# A nanobody against a molluscan DUF985 protein

One phenylalanine stands apart at this site on a molluscan DUF985 domain-containing protein: it sits in a helix, while the rest of the site lies in strands and loops. The binder is a nanobody, numbered sequentially along its chain, as is the target. All structures and effects on binding here are computed, and none has been tested by experiment.

Target: MSAEDREVFKKILNLEPHPEGNLFAIKWIGDRKVNFVEKTQHDGPRNVGSSINTLLTTPDFISWHRVLSDEIYFWHSGGVMKVHFIGKDGRHEFQILGDVLKNNAAQYQVVIPHDVWYAAEVIEGEHVLFSAVVMPGFEFKDWIAGDRGAMIAEFPQHRDLITRLTKNSV

Starting nanobody: QVQLVESGGGLVRTGGSLRLSCAASGSISRIISTKWYRQAPGLQREWIATIYFFGGVNYASSVEGRFTGSRENEETVYLYLNNLEPEDTAVYYCEVRAQRGGRKYWGQGTQVTVSS

Structure prediction before any mutation:
């Protein structure tokens, strides 16, 4: 998909820049409020859920970050996206979002557990069109950007991976 | 009936500050974003900031670092204008986008005038 196609999707879907690095448009914010039964780091009630349409285009990437809520990415079209995770034990894992008919390692849905560091990059093709659903609904105060220096200090074994998928220093 | 009201404009000296507000009333389905634009006489309307329901804000490069947007609640957003210069003189408009159908609503605008 060309730069011209990126602008077509941007217009049709009303996509705008996200601080993570992708383009997005809010599709749905549930109007019911929920609280957790368990204690969490959320500072109060949230909407029941939220969803966005989103586009990641090379050479942009989704920078390392953490969200207090669970998230699912849903593939729609385009290339293949690699979603990286770093757990609290420092172990790096990844999952592949893409067309299962074209790539045996791909999944149509990638689940992102709450409180895990994650980042994403296009590894095949020029863009990936997907949706993200956050449960309970997204609020920016639940989103924690990965600081390059702090993450490298915590996970020095992943210095190159962290450096590659973080933006300029704060 | 839907109504958007911008307020907070006025006359200030160079280096001064103002707080603009955009308040929606009536039966707007959930507001997913509020955009601020400005238009000086004889110029095209310029996008300056977008404030999202989830609290994030995007800024045009021309105002980044000087202007700050925030959402007070589901119906009201603010735009803080700091370190104002004469070139910031314009009518400032808000545009609200609703979740249902992606409908857009505009306000009447509020005048900001920055004197030397």
């Amino acid at each position: 998909m060309s730069a011209e196609d990126r602008e077509v999707f941007k217009k049709i879907l009303n996509l705008e820049p996200h601080p993570e690095g992708n383009l997005f448009a809010i599709k749905w914010i549930g109007d019911r409020k929920v609280n957790f039964v368990e204690k969490t780091q959320h500072d109060g009630p949230r909407n029941v859920g939220s969803s966005i349409n989103t586009l990641l285009t090379t050479p942009d990437f989704i920078s390392w970050h953490r969200v207090l809520s669970d998230e699912i990415y849903f593939w729609h079209s385009g290339g293949v996206m690699k979603v990286h995770f770093i757990g609290k034990d420092g172990r790096h894992e990844f999952q592949i979002l893409g067309d299962v008919l074209k790539n045996n390692a791909a999944q149509y849905q990638v689940v992102i557990p709450h409180d895990v560091w994650y980042a994403a990059e296009v590894i095949e093709g020029e863009h990936v069109l997907f949706s993200a659903v956050v449960m309970p609904g997204f609020e920016f105060k639940d989103w924690i950007a990965g600081d390059r220096g702090a993450m490298i200090a915590e996970f020095p074994q992943h210095r190159d991976l962290i450096t590659r998928l973080t933006k300029n220093s704060v | 009936q839907v109504q958007l009201v911008e307020s907070g404009g006025g006359l200030v000296r160079t280096g001064g500050s103002l707080r603009l507000s955009c308040a929606a009333s009536g039966s707007i389905s959930r507001i997913i974003s509020t955009k601020w634009y400005r238009q000086a006489p004889g110029l095209q309307r310029e996008w300056i900031a977008t404030i999202y329901f989830f609290g994030g804000v995007n800024y045009a490069s021309s105002v980044e670092g000087r202007f700050t947007g925030s959402r007070e609640n589901e119906e009201t957003v603010y735009l803080y204008l700091n370190n104002l210069e004469p070139e910031d003189t314009a009518v400032y408009y808000c545009e609200v986008r609703a979740q249902r159908g992606g409908r857009k609503y505009w306000g009447q605008g509020t005048q900001v005038t920055v004197s030397s």

The nanobody's CDR2 initially spans the target from Glu16 to that phenylalanine, Phe140. CDR1 and CDR3 meet the stretch around the target's Ile29, and the binder's Lys35 forms a salt bridge with Glu16.

## Trial 1

Due to swapping phenylalanine 53 to isoleucine, glycine 56 to aspartate and asparagine 58 to isoleucine, the predicted interaction is undermined. The variant has no reliable placement. Phe53 originally rests on the target's Ile29 and Asn47, and Asn58 hydrogen-bonds to Pro17's backbone, which an isoleucine side chain cannot do. No single swap can be blamed.

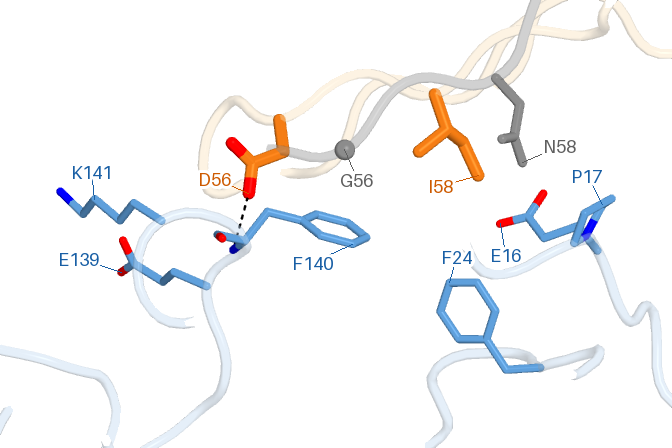
Asparagine 58 to isoleucine and glycine 56 to aspartate near the target's Pro17 and Phe140, with old side chains gray, new ones orange and target residues blue. These views use one predicted model apiece and draw its polar contacts as dashes; the text goes by what most predictions agree on, which may be fewer bonds.

## Trial 2

With isoleucine 32 to threonine, phenylalanine 53 to histidine and glycine 55 to arginine, the modeled interface becomes much weaker. The binder's position is uncertain. The first two swaps put polar groups where greasy ones cover the target's Ile26 and Ile29, a possible cost.

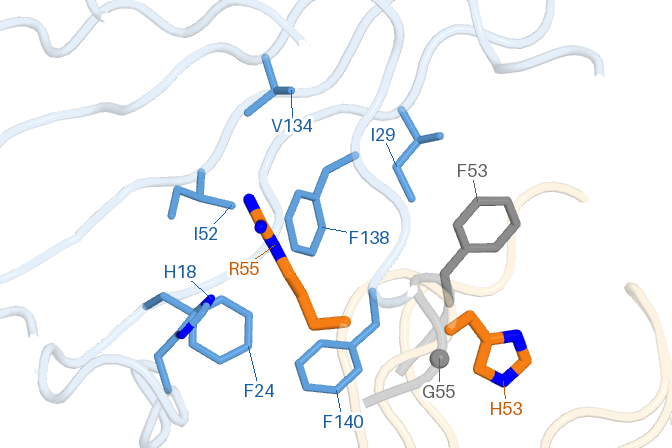
Glycine 55 to arginine and phenylalanine 53 to histidine, overlaid on the earlier pose near the target's Ile29 and Phe140.

## Trial 3

In the models, arginine 30 to isoleucine appears to boost binding. This CDR1 position keeps its packing on the target's Ile29 and Asp31 but gives up hydrogen bonds to Gly30's backbone and Asn47. A compact hydrophobic side chain may suit Ile29 better than a flexible, charged one.

Elsewhere, the framework's Glu74 gains a salt bridge with the target's Lys33, while the binder's Phe54 and Gln99 stop packing on Phe140 and Trp28, respectively. The swap is carried forward.

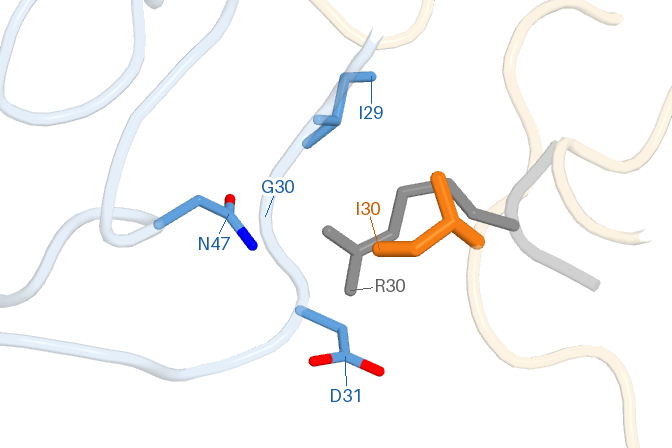
Arginine 30 to isoleucine beside the target's Ile29, Gly30, Asp31 and Asn47.

## Trial 4

With isoleucine 30 to tyrosine, tyrosine 52 to valine, phenylalanine 54 to arginine and asparagine 58 to phenylalanine, predicted binding trails far behind the best design so far. No dependable pose emerges. Valine cannot reproduce Tyr52's hydrogen bond to the target's Glu16, and arginine brings charge to a largely nonpolar patch of Ile26, Ile52 and Phe138. Either could contribute.

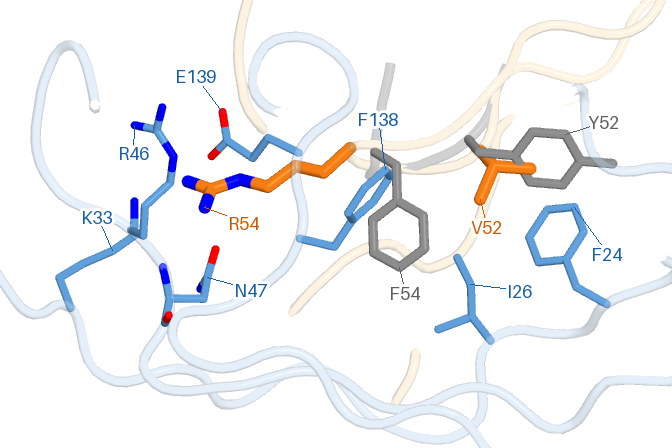
Phenylalanine 54 to arginine and tyrosine 52 to valine, overlaid on the earlier pose near the target's Phe24, Ile26 and Phe138.

## Trial 5

With phenylalanine 54 to histidine, the expected affinity stays about where it was. Histidine keeps the backbone-to-backbone hydrogen bond with the target's Phe140 and the packing on Ile26 and Phe138. It trades Ser50 and Ile52 for Phe24 and Phe140, suggesting that another flat ring can serve here. Phe54 stays.

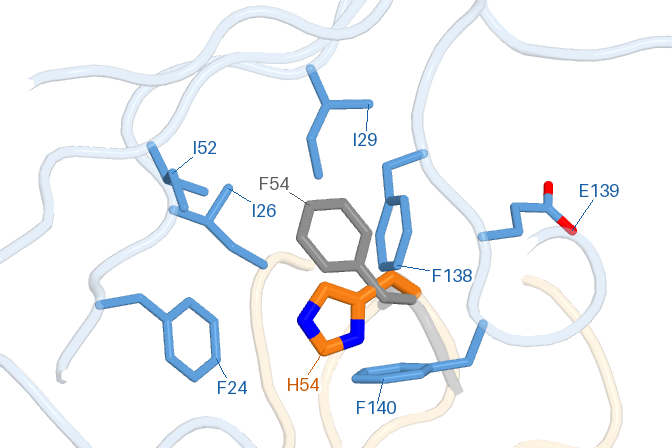
Phenylalanine 54 to histidine among the target's Phe24, Ile26, Phe138 and Phe140.

## Trial 6

Under phenylalanine 53 to threonine, phenylalanine 54 to tryptophan, glycine 56 to glutamate and asparagine 58 to arginine, computed binding is severely impaired. The model cannot place the variant with confidence. Threonine removes the ring lying on the target's Ile29, and tryptophan may crowd the space by Phe138, but these remain guesses.

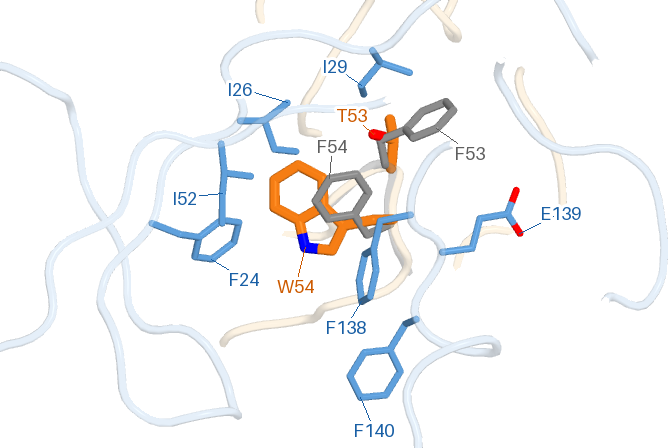
Phenylalanine 54 to tryptophan and phenylalanine 53 to threonine, overlaid on the earlier pose near the target's Ile29 and Phe138.

## Trial 7

Swapping phenylalanine 53 to tyrosine leaves the predicted interaction essentially undisturbed. The ring still lies against the target's Ile29 and Asn47, and a hydrogen bond to Asn47 appears. That bond may merely replace one with water. The swap is not kept.

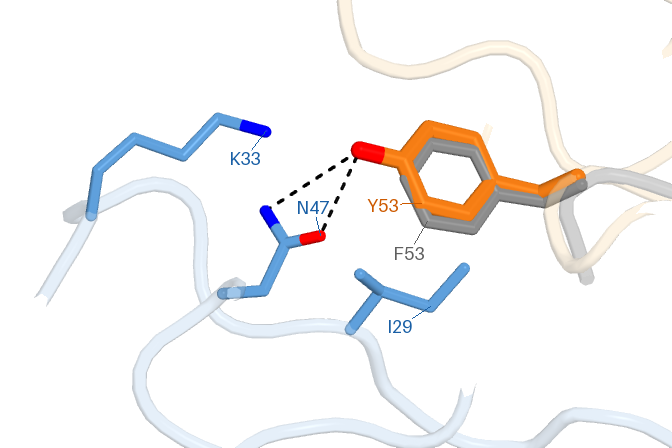
Phenylalanine 53 to tyrosine beside the target's Ile29 and Asn47.

## Trial 8

Under serine 33 to asparagine, tyrosine 52 to tryptophan and asparagine 58 to arginine, the modeled interface becomes stronger. Trp52 gives up tyrosine's hydrogen bond and packing with the target's Glu16, but covers Pro19 and Ile26 as well as Phe24. Arg58 keeps the hydrogen bond to Pro17's backbone and also leans on that proline. Asn33, previously without a steady contact, only grazes Glu16.

Broader coverage of nonpolar surface is a plausible explanation, though no swap is isolated. All three are carried forward.

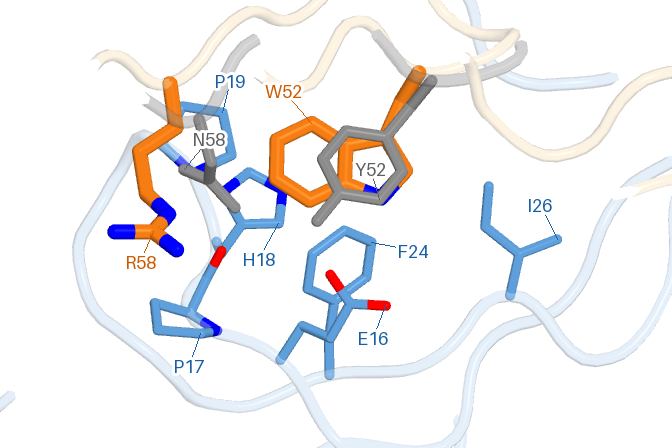
Tyrosine 52 to tryptophan and asparagine 58 to arginine near the target's Glu16, Pro17, Pro19 and Phe24.

## Trial 9

Glycine 55 to arginine appears to compromise modeled binding. Where glycine only brushes the target's Phe140, arginine forms a salt bridge with Glu139 but approaches the positively charged Lys141. The binder's Trp52 also loses its packing on Pro19, and Phe54 exchanges His18 for Glu139. In this setting, repulsion and shifted packing may outweigh the bridge. Gly55 stays.

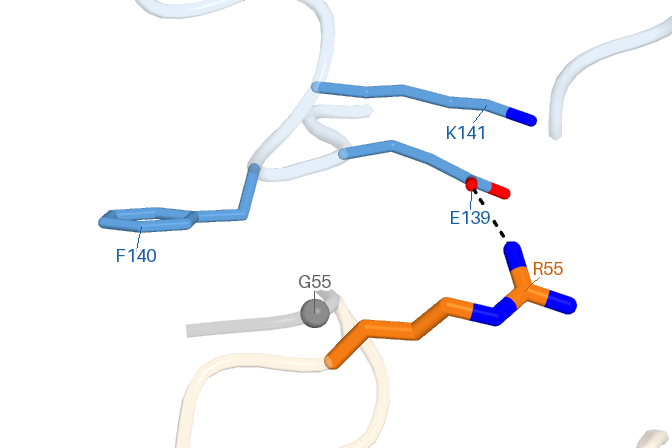
Glycine 55 to arginine beside the target's Glu139, Phe140 and Lys141.

## Trial 10

For the variant with isoleucine 30 to tyrosine, valine 57 to glutamate and arginine 97 to leucine, predicted binding falls well short of the best design so far. No pose is trustworthy. The binder's Val57 and Arg97 have little or no contact with the target, so suspicion falls on the bulky ring replacing Ile30 against the target's Ile29. Effects on the nanobody's own loops are also possible.

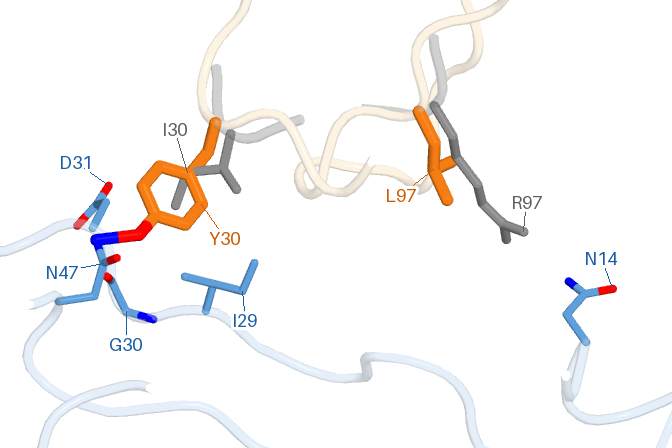
Isoleucine 30 to tyrosine and arginine 97 to leucine with the target's Asn14, Ile29 and Asp31.

## Trial 11

With isoleucine 32 to leucine, phenylalanine 53 to tyrosine, glycine 55 to arginine and glycine 56 to methionine, the expected affinity rises. Met56 packs against the target's His18, Pro19, Phe24 and Phe140, a ring-lined surface that glycine hardly reaches. Leu32 keeps the contact with Ile26, and Tyr53 adds its hydrogen bond to Asn47. Arg55 pairs with Glu139, now without a close approach to Lys141.

The binder's Phe54 moves from the target's His18 and Phe24 toward Ile29, Ser50 and Ile52, while Trp52 leaves Pro19. Since Tyr53 alone is neutral and Arg55 alone unfavorable in earlier designs, the flexible, hydrophobic methionine is a likely contributor, though never tested separately. All four swaps are carried forward.

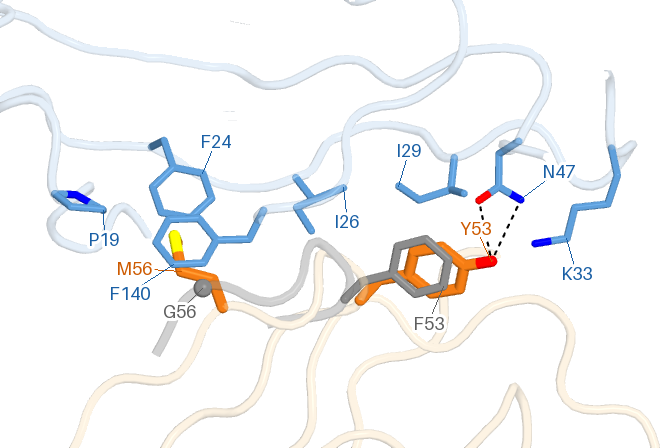
Phenylalanine 53 to tyrosine and glycine 56 to methionine with the target's Pro19, Phe24, Asn47 and Phe140.

## Trial 12

Under isoleucine 30 to valine, threonine 50 to valine, arginine 55 to glutamine and arginine 97 to glutamine, computed binding is greatly impaired. The shorter Val30 retains the target's Ile29 but loses Asp31, and neutral Gln55 forfeits the salt bridge with Glu139. Both losses may matter. Val50 drops a faint contact with Glu16, and position 97 still just skims Asn14.

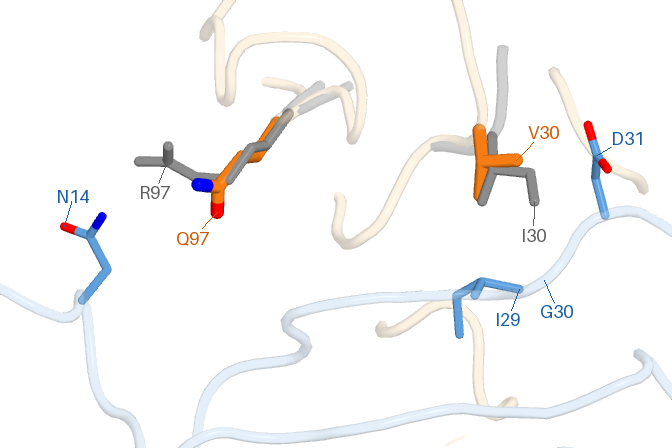
Isoleucine 30 to valine and arginine 97 to glutamine with the target's Asn14, Ile29 and Asp31.

## Trial 13

Due to threonine 50 to tryptophan, phenylalanine 54 to histidine and arginine 55 to lysine, the predicted interaction is heavily undermined. The binder finds no convincing placement. His54 is tolerated earlier and lysine preserves the charge facing the target's Glu139, so crowding by tryptophan near Glu16 is one possible cause.

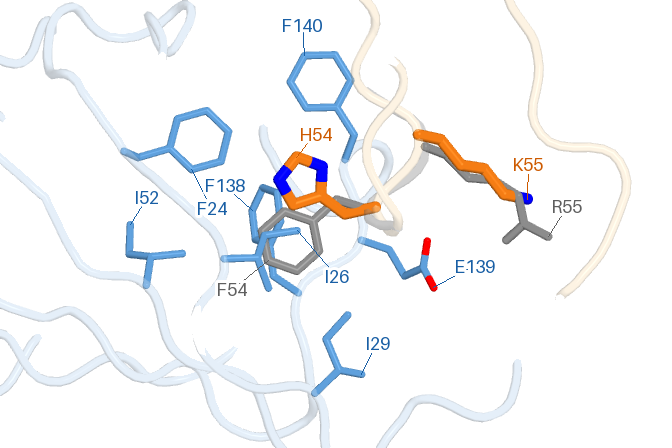
Phenylalanine 54 to histidine and arginine 55 to lysine near the target's Phe138, Glu139 and Phe140.

## Trial 14

With isoleucine 30 to phenylalanine, tyrosine 53 to tryptophan, arginine 55 to asparagine and glutamine 99 to glutamate, the modeled interface becomes far weaker. The pose is unresolved. The swaps enlarge two side chains on the target's Ile29, remove the charge paired with Glu139, and put an acid where Gln99 hydrogen-bonds to Ile29's backbone. Their effects cannot be separated.

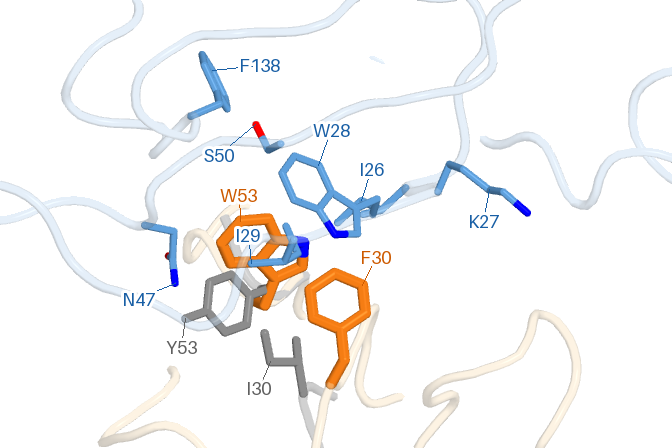
Tyrosine 53 to tryptophan and isoleucine 30 to phenylalanine, overlaid on the earlier pose near the target's Ile29 and Asn47.

## Trial 15

Together, isoleucine 30 to methionine, phenylalanine 54 to tyrosine and arginine 97 to aspartate appear to compromise predicted binding. Met30 keeps isoleucine's contacts, and Asp97 remains at the fringe of the target's Asn14. Tyr54 gains a hydrogen bond to Ser50 and loses packing on Ile29. These modest changes do not clearly explain the decline.

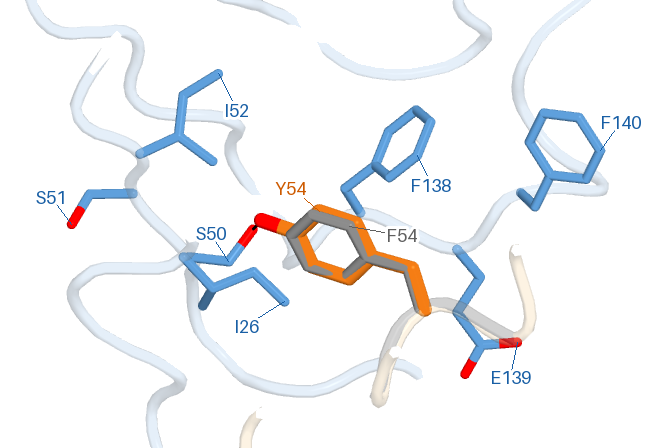
Phenylalanine 54 to tyrosine among the target's Ile26, Ser50, Ile52 and Phe138.

## The resulting design

The best design overall comes from trial 11 and includes the swaps of trials 3 and 8. Its predicted binding is far better than the starting nanobody's, with moderate confidence in the interface.

Final nanobody: QVQLVESGGGLVRTGGSLRLSCAASGSISIILNTKWYRQAPGLQREWIATIWYFRMVRYASSVEGRFTGSRENEETVYLYLNNLEPEDTAVYYCEVRAQRGGRKYWGQGTQVTVSS

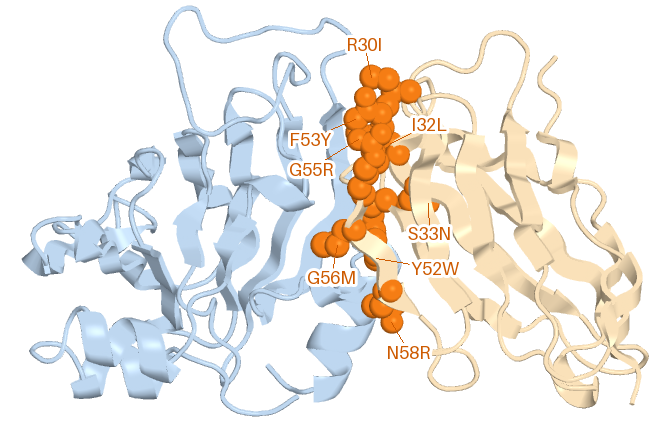
The final complex, with the target pale blue, the binder pale orange and side chains that differ from the start as orange spheres.

## What this target wants

The predictions favor broad hydrophobic coverage from CDR2. The binder's Trp52 lies over the target's Phe24 and Ile26, and Met56 lies among His18, Pro19, Phe24 and Phe140. Position 54 suits a modest ring, with its backbone bonded to Phe140, and position 53 accepts phenylalanine or tyrosine. In CDR1, aliphatic Ile30 and Leu32 cover the target's Ile29 and Ile26, with Ile30 the only swap shown to help alone.

Polar partners complete the modeled interface: the binder's Lys35 and Arg58 pair with Glu16, Arg55 with Glu139 and Glu74 with Lys33, while Gln99 bonds to Ile29's backbone. Arg55 is favored only alongside other changes, in a pose that keeps it clear of the target's Lys141.

The predictions argue against rings at binder position 30, acids at 56 and nonaromatic residues at 53, although each is seen only in combined swaps. An added hydrogen bond or salt bridge does not by itself ensure better predicted binding.